# Designing a minibinder against a DUF6455 domain-containing protein from Paracoccaceae

Target sequence: MMERFLRMFRLSRDLHEINALSDAELADMGVTRTEALQLVALPDEVPARVAEMARLFGLSMAELMADRRVWHEVLGRCNGCTDPGTCHRFMAREEPGASVDTATLTFCPNRATFDELAQGVRG

Starting binder sequence: SLRIFAKLIRKVIQRIPPSPEQDEFLRQVREIAASDLSPEERSRRIREVRDQVNAYLVRNGFGGAFIPGAELAQ

Structure prediction before any mutation:
Amino acid sequence: MMERFLRMFRLSRDLHEINALSDAELADMGVTRTEALQLVALPDEVPARVAEMARLFGLSMAELMADRRVWHEVLGRCNGCTDPGTCHRFMAREEPGASVDTATLTFCPNRATFDELAQGVRG
Amino acid sequence: SLRIFAKLIRKVIQRIPPSPEQDEFLRQVREIAASDLSPEERSRRIREVRDQVNAYLVRNGFGGAFIPGAELAQ
């Protein structure tokens, strides 16, 4: 209870500060407003979950994070996922190094994107 | 503001794979934020760290994680 309220208060402060910055000030930092808002608002478990899922498709972190637009979209889709419990349960049963039929990962909103990235890398 | 800028840099750094360079970048951001340097000098120093982080990201193939927005917007 207390931790949740403190996190919400700190997030509100960060969002307010970002929205008080001009587009030019944000560009000087190297981010758009949308990117800055996502960076502070996104729960830390979301990037970790994205990285774990991408590994099942054979993607390296470099392949996953190469395109800024795609990286932002993938993070956003995972954060909007309505069934993170299925993803978590699947990850708890995954054998390290085992081949996975990625067509069966229908619960993941990023499946099509991960497939596209993996095909582009492998040809 | 310097506080939010330092936080954005930390958030980017925390999302890449662990490395000695990552640890060093995090140390530098904390040191600058805690220093008694002027606000202007702290801002200059934090921008230098941002540039070093971006160079590291590009060198390692993580260029989508934190590249100056103007360059990527084109």
């Amino acid at each position: 209870m207390m931790e949740r309220f403190l996190r919400m208060f700190r997030l509100s402060r960060d969002l307010h500060e970002i929205n008080a910055l001009s587009d030019a000030e944000l560009a000087d930092m190297g981010v758009t407003r949308t990117e800055a808002l996502q960076l502070v608002a996104l729960p830390d478990e979301v990037p970790a979950r994205v990285a774990e899922m991408a590994r099942l498709f054979g993607l390296s972190m470099a392949e996953l994070m190469a395109d800024r637009r795609v990286w932002h979209e993938v993070l956003g889709r995972c954060n909007g996922c309505t069934d993170p419990g299925t993803c978590h349960r699947f990850m708890a049963r995954e054998e390290p190094g085992a081949s996975v039929d990625t067509a069966t990962l229908t619960f993941c909103p990023n499946r099509a994107t991960f497939d596209e990235l993996a095909q582009g890398v492998r040809g | 503001s310097l506080r939010i800028f330092a936080k954005l840099i930390r958030k980017v750094i925390q999302r890449i794979p662990p490395s000695p360079e990552q640890d060093e970048f995090l140390r530098q951001v904390r040191e600058i934020a805690a220093s008694d340097l002027s606000p202007e000098e702290r801002s200059r120093r934090i921008r230098e760290v941002r540039d070093q982080v971006n160079a590291y990201l590009v060198r390692n193939g993580f260029g989508g994680a934190f590249i100056p927005g103007a360059e990527l917007a084109q």

Every structure and effect described here came from a prediction model, and real binding may differ.

## 1. I4R

We began in the binder's first helix, where I4, resting against the target's D14 and I18, became arginine. The variant was predicted to bind much more weakly, and the model could not place it reliably. Although D14 offered an opposite charge, a nonpolar contact with I18 probably mattered more.

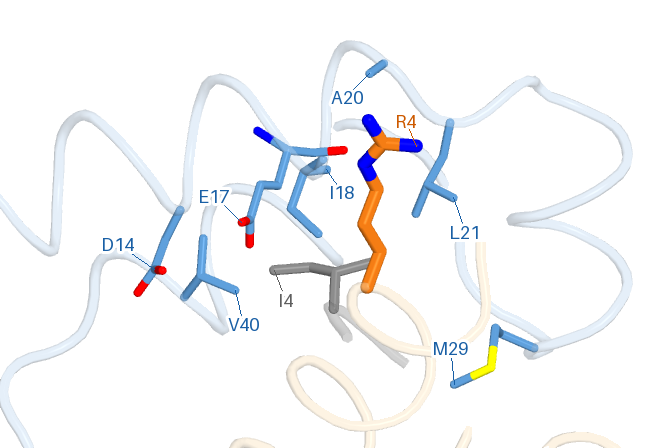
I4R near the target's D14, E17 and I18, with the old side chain gray, the new one orange and target residues blue. These views use one predicted model apiece and draw its polar contacts as dashes; the text follows the consensus of the predictions, so the two can differ.

## 2. F5Y

Next door, the binder's F5 lay against the target's M29, and F5Y added a hydroxyl to its ring. This change was predicted to diminish binding. Tyrosine still reached M29, so perhaps the polar group was unwelcome beside that greasy side chain.

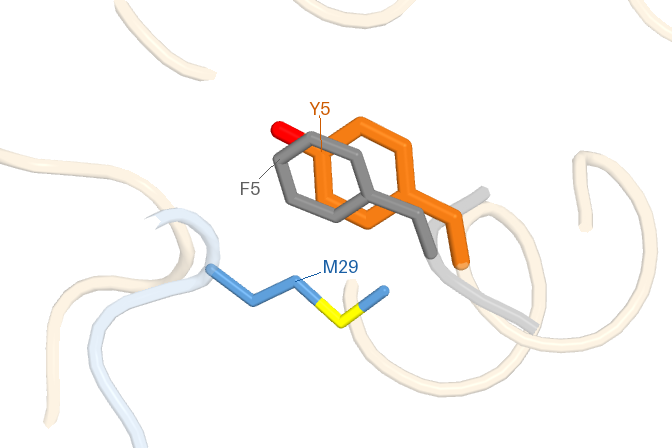
F5Y beside the target's M29.

## 3. F5N

What about trading that same ring, the partner of the target's M29, for a small amide? F5N was predicted to bind more weakly. The contact survived, but asparagine, like tyrosine, may have been too polar for it.

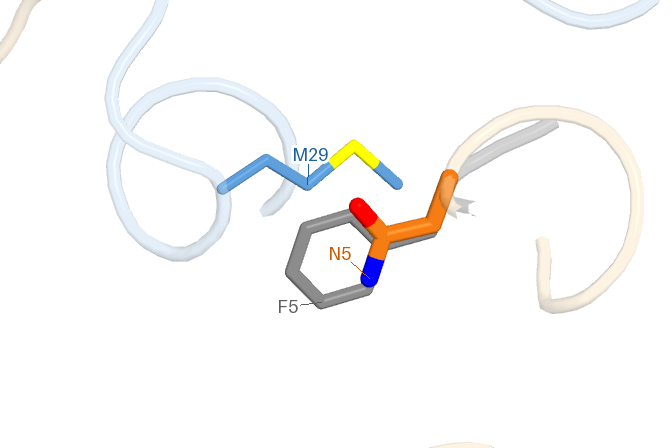
F5N with the target's M29.

## 4. F66M

In the loop near the binder's C-terminus, F66 only grazed the target's R68. With methionine there, predicted binding was essentially unchanged, and we kept phenylalanine. A hydrogen bond to R68 appeared, but it used the binder's backbone and brought no evident advantage.

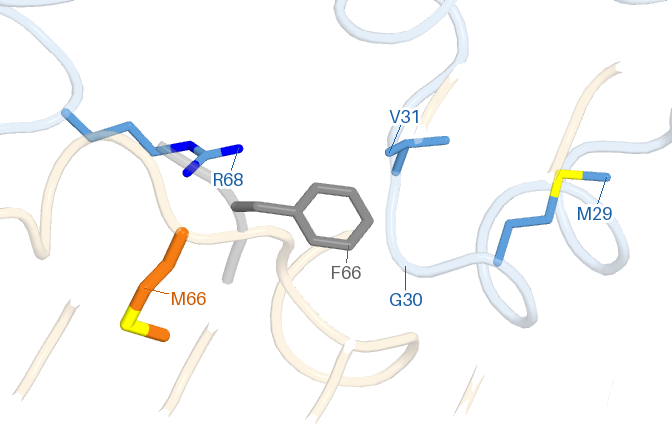
F66M among the target's M29, G30, V31 and R68.

## 5. G61I

G61I put a branched side chain on a binder loop glycine that brushed the target's A62, M65 and A66. It was predicted to diminish binding sharply. No dependable arrangement of the complex emerged. Glycine permits backbone angles that isoleucine resists, and this loop may have needed them.

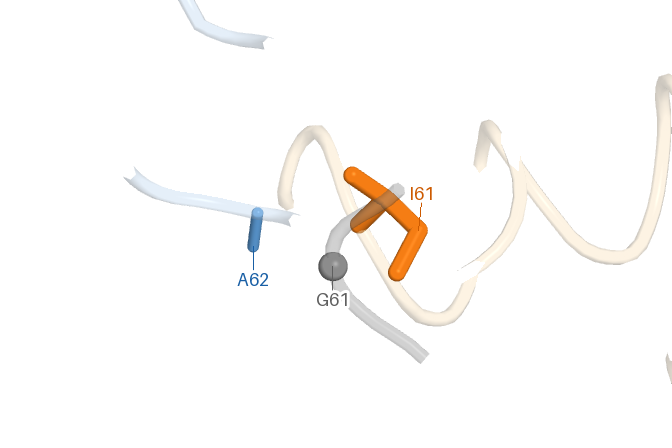
G61I next to the target's A62.

## 6. P17M

Just past the binder's first helix, P17 leaned on the target's M61. We changed it to methionine, and the variant was predicted to bind far more tightly. It became the incumbent, the design to beat.

Curiously, the new methionine had no lasting contact with the target. Instead, the binder shifted. Its I4, K7 and L8 gained the target's L21, V40 and V31, respectively, while its V12, R15 and G64 lost their hold on L39, P47 and M65. Removing a rigid proline may have let the first helix settle better onto the nonpolar surface.

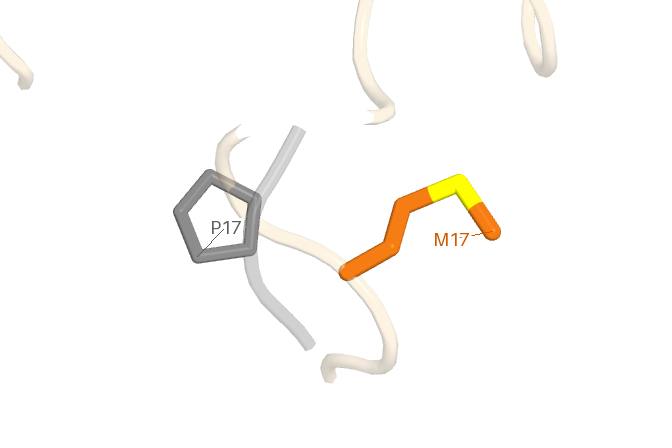
P17M, with the old binder laid onto the new pose and no target residue close enough to draw.

## 7. I4F

The binder's I4 now sat among the target's D14, E17, I18 and L21. Replacing it with phenylalanine was predicted to diminish binding greatly. The ring kept I18 and L21 and reached M29, A36 and V40, but the binder's R3 lost its salt bridge to D14, and its L8 left A36. The extra bulk probably unseated those neighbors.

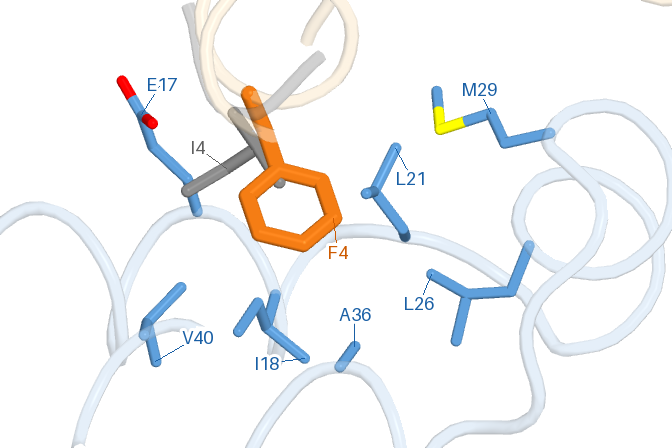
I4F surrounded by the target's I18, L21, M29, A36 and V40.

## 8. R50L

On to the binder's third helix, where R50 hydrogen-bonded to the backbone of the target's A27 and D28 and lay across M29 and G30. With leucine instead, the binder was predicted to bind much more weakly, and its position became uncertain. Leucine's side chain cannot donate hydrogen bonds, which likely cost an anchor.

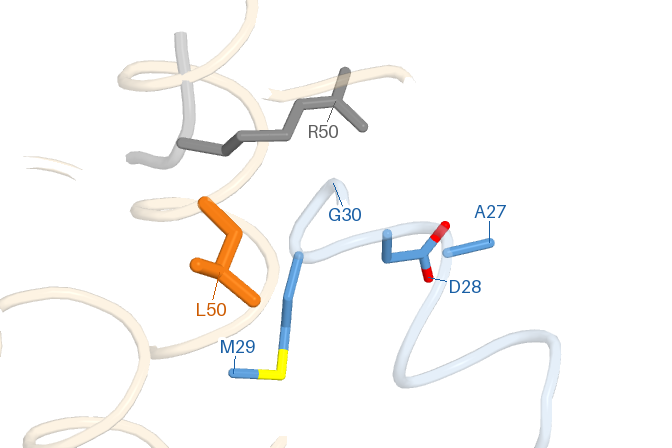
R50L by the target's A27, D28, M29 and G30.

## 9. F66Y

In the incumbent, the binder's F66 covered the target's G30 and V31, and its backbone bonded to R68. A change to tyrosine was predicted to diminish binding severely. The pose moved, the ring met the target's H72 instead, and the binder's I67 lost its grip on G30, backbone hydrogen bond included. The hydroxyl may have been hard to accommodate at the old site.

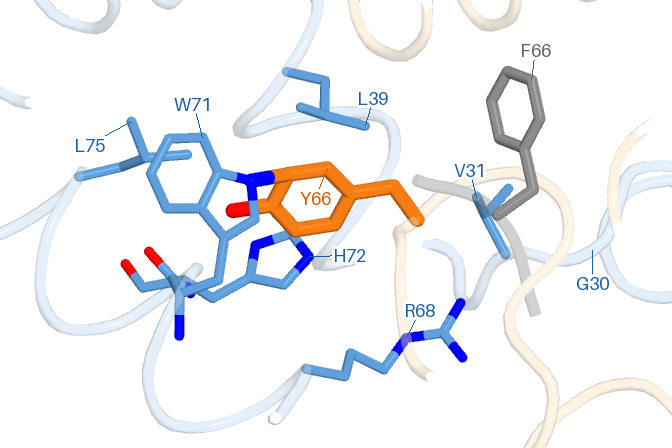
F66Y with the target's G30, V31, R68 and H72.

## 10. F5Y

We revisited F5Y on the P17M background, where the binder's F5 still touched the target's M29. This variant was predicted to bind far more weakly. Tyrosine held M29, but the binder's L8 slipped off the target's V31, suggesting that the hydroxyl disturbed the seating of the helix.

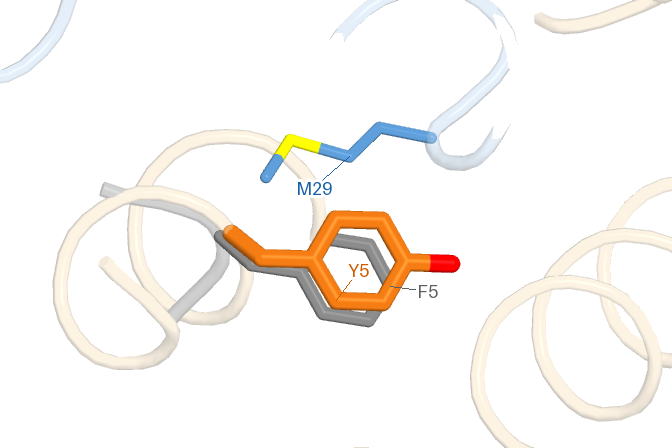
F5Y in the P17M background, alongside the target's M29.

## 11. I46D

The binder's I46, in the third helix, nestled against the target's D28 and M29. Aspartate there was predicted to diminish binding drastically, leaving no trustworthy model of the complex. It probably both removed nonpolar cover from M29 and set a negative charge against D28.

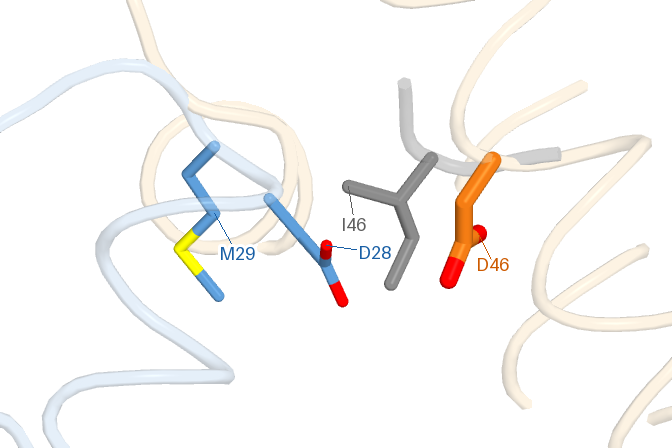
I46D laid onto the earlier design's pose, near the target's D28 and M29.

## 12. S43F

One helical turn earlier, the binder's S43 made a hydrogen bond to the target's D28. We tried phenylalanine, and the variant was predicted to bind much more weakly. The ring found M29, but the bond to D28 was gone. Despite some gains elsewhere, the binder's I4, K7 and L8 gave up the contacts that had arrived with P17M. A large ring apparently fitted poorly here.

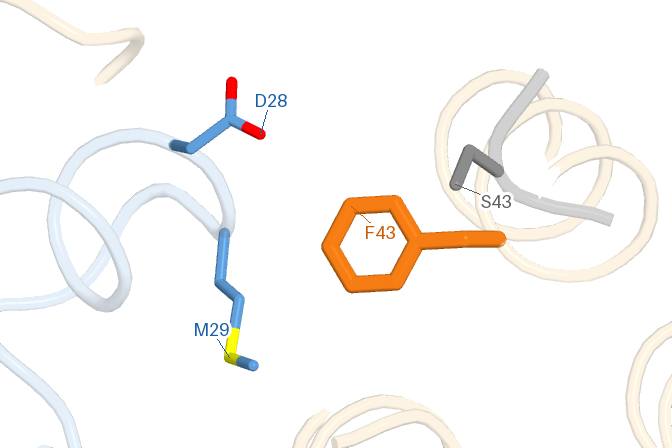
S43F at the target's D28 and M29, with the old binder laid onto the new pose.

## 13. R50F

Could an aromatic ring stand in for the binder's R50, which bonded to the backbone of the target's A27 and D28? R50F was predicted to diminish binding steeply, and the model found no convincing placement. As with leucine, the missing hydrogen-bond donors were the likely cause.

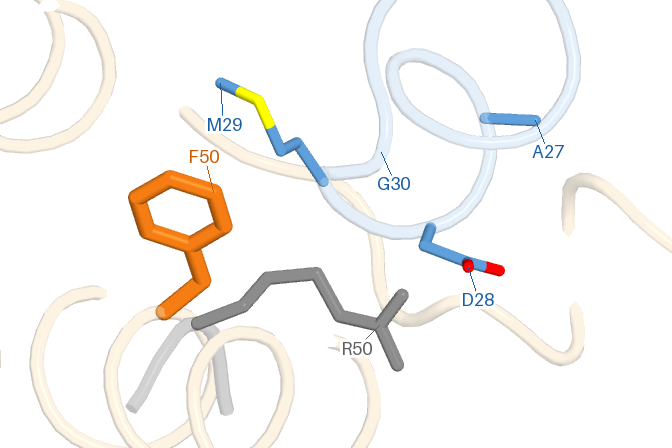
R50F facing the target's A27, D28, M29 and G30.

## 14. I67R

Back in the C-terminal loop, the binder's I67 touched the target's G30, V31 and R68, with a backbone-to-backbone hydrogen bond to G30. Arginine at this position was predicted to boost binding, and I67R joined P17M in the incumbent.

The new side chain formed a salt bridge with the target's E35, plausibly the source of the gain, while the bond to G30 stayed. Meanwhile, the binder's G64 took over from its A65 in hydrogen-bonding to the target's R68.

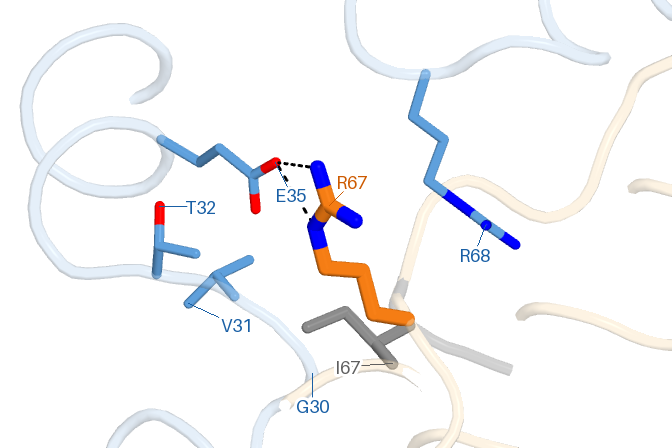
I67R near the target's G30, V31, E35 and R68.

## 15. I16V

I16V trimmed a binder loop residue that only skimmed the target's A48. Predicted binding stayed about level, so isoleucine remained. Valine was just as peripheral, which probably left little to gain or lose.

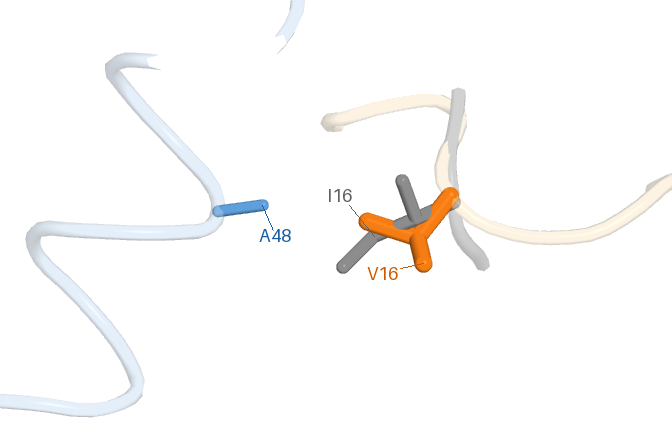
I16V beside the target's A48.

## 16. V12I

The opposite change, valine to isoleucine, came at the binder's V12, in light contact with the target's L39 and W71. V12I was predicted to bind far more weakly. Isoleucine pressed more firmly on L39, but the binder's F62 and A65 parted from the target's M65 and W71, respectively. Even one added carbon may have crowded that loop.

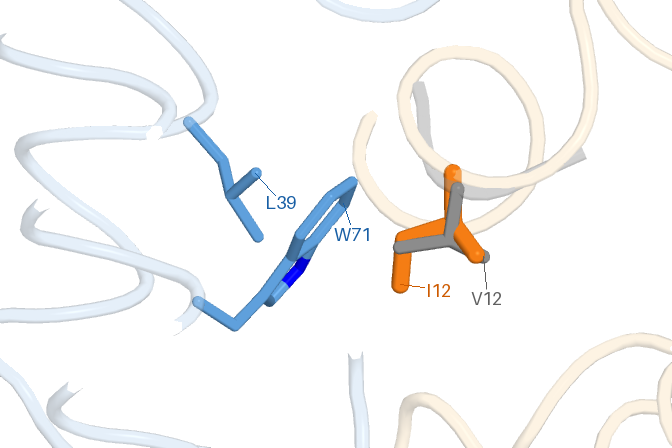
V12I with the target's L39 and W71.

## 17. R67F

We then put phenylalanine in place of the binder's R67, which paired with the target's E35 and bonded to G30. The change was predicted to diminish binding heavily. The ring touched the target's G30, V31 and R68, as isoleucine had, but made neither the salt bridge nor the backbone bond. The binder's G61 and G64 also lost hydrogen bonds, suggesting a wider disturbance of the loop.

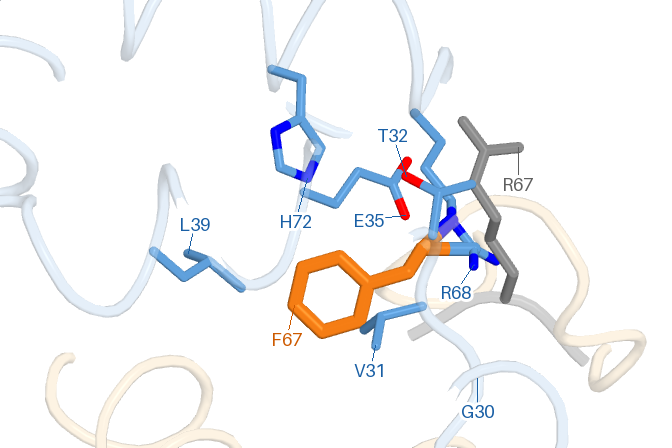
R67F among the target's G30, V31, E35 and R68.

## 18. G63I

The binder's G63 made only glancing contact with the target's M61, A62 and M65. Given an isoleucine there, the design was predicted to bind much more weakly. The side chain reached the target's A66, but the binder's G61, A65 and F66 lost links to the target's A62, W71 and R68, respectively. The loop's shape may have depended on this glycine too.

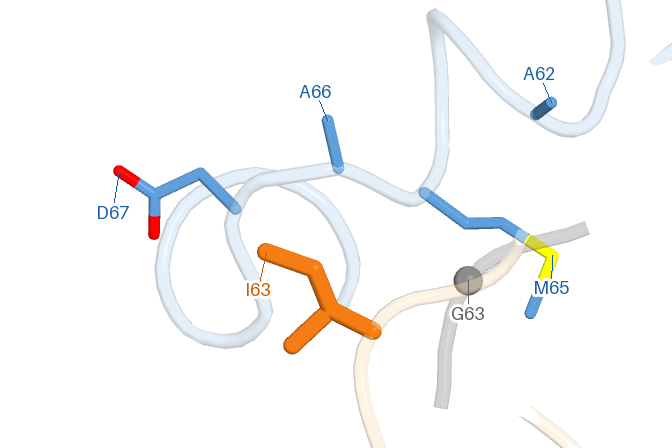
G63I near the target's A62, M65 and A66.

## 19. F5Y

With both P17M and I67R in place, we again changed the binder's F5, still against the target's M29, to tyrosine. This was predicted to diminish binding greatly. M29 stayed in contact, but the pose shifted. New contacts, including a salt bridge from the binder's R10 to the target's D44, apparently could not offset the loosened packing of the binder's I4, K7 and L8.

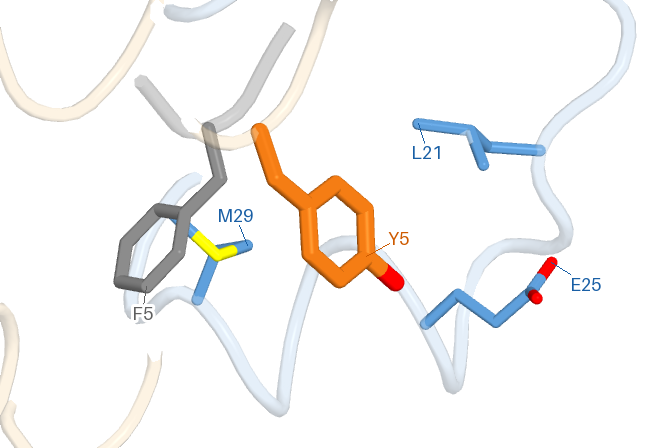
F5Y near the target's L21, E25 and M29.

## What this target wants from a binder

The best design carried P17M and I67R. It was predicted to bind far more tightly than the start, and its interface was modelled with confidence.

Final binder sequence: SLRIFAKLIRKVIQRIMPSPEQDEFLRQVREIAASDLSPEERSRRIREVRDQVNAYLVRNGFGGAFRPGAELAQ

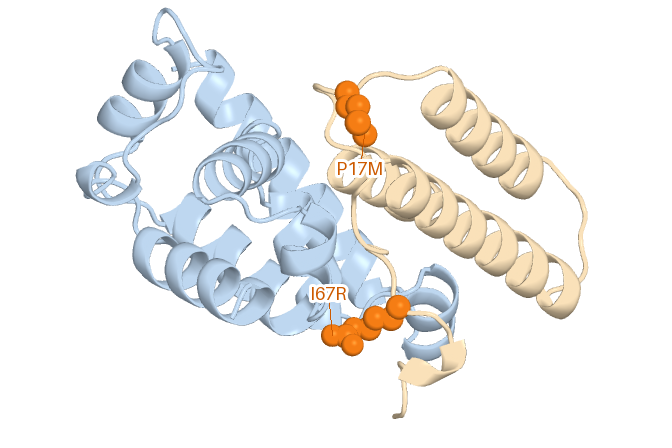
The final complex, with the target pale blue, the binder pale orange and side chains that differ from the start as orange spheres.

So what did the predictions favor? In the binder's first helix, they favored well-fitted nonpolar residues: I4 against the target's I18 and L21, F5 against M29, and L8 against V31, A36 and L39. Around these, the binder's R3, K7 and K11 supplied positive charges for the target's D14, E17 and D44, although those three binder positions and L8 were never varied. At binder position 17, methionine beat proline, seemingly by changing the pose.

In the third helix, the predictions favored small, polar S43 for the target's D28, nonpolar I46 for M29, and R50 as a donor to the backbone of A27 and D28. In the C-terminal loop, they favored glycines at 61 and 63, F66 over the target's G30 and V31, and R67 opposite E35.

They disfavored extra bulk at binder positions 4, 12, 43, 61 and 63, polar or charged groups at 4, 5 and 46, tyrosine at 66, and nonpolar replacements for the arginines at 50 and 67. A new contact was often a poor bargain in these models when it came at the expense of established ones.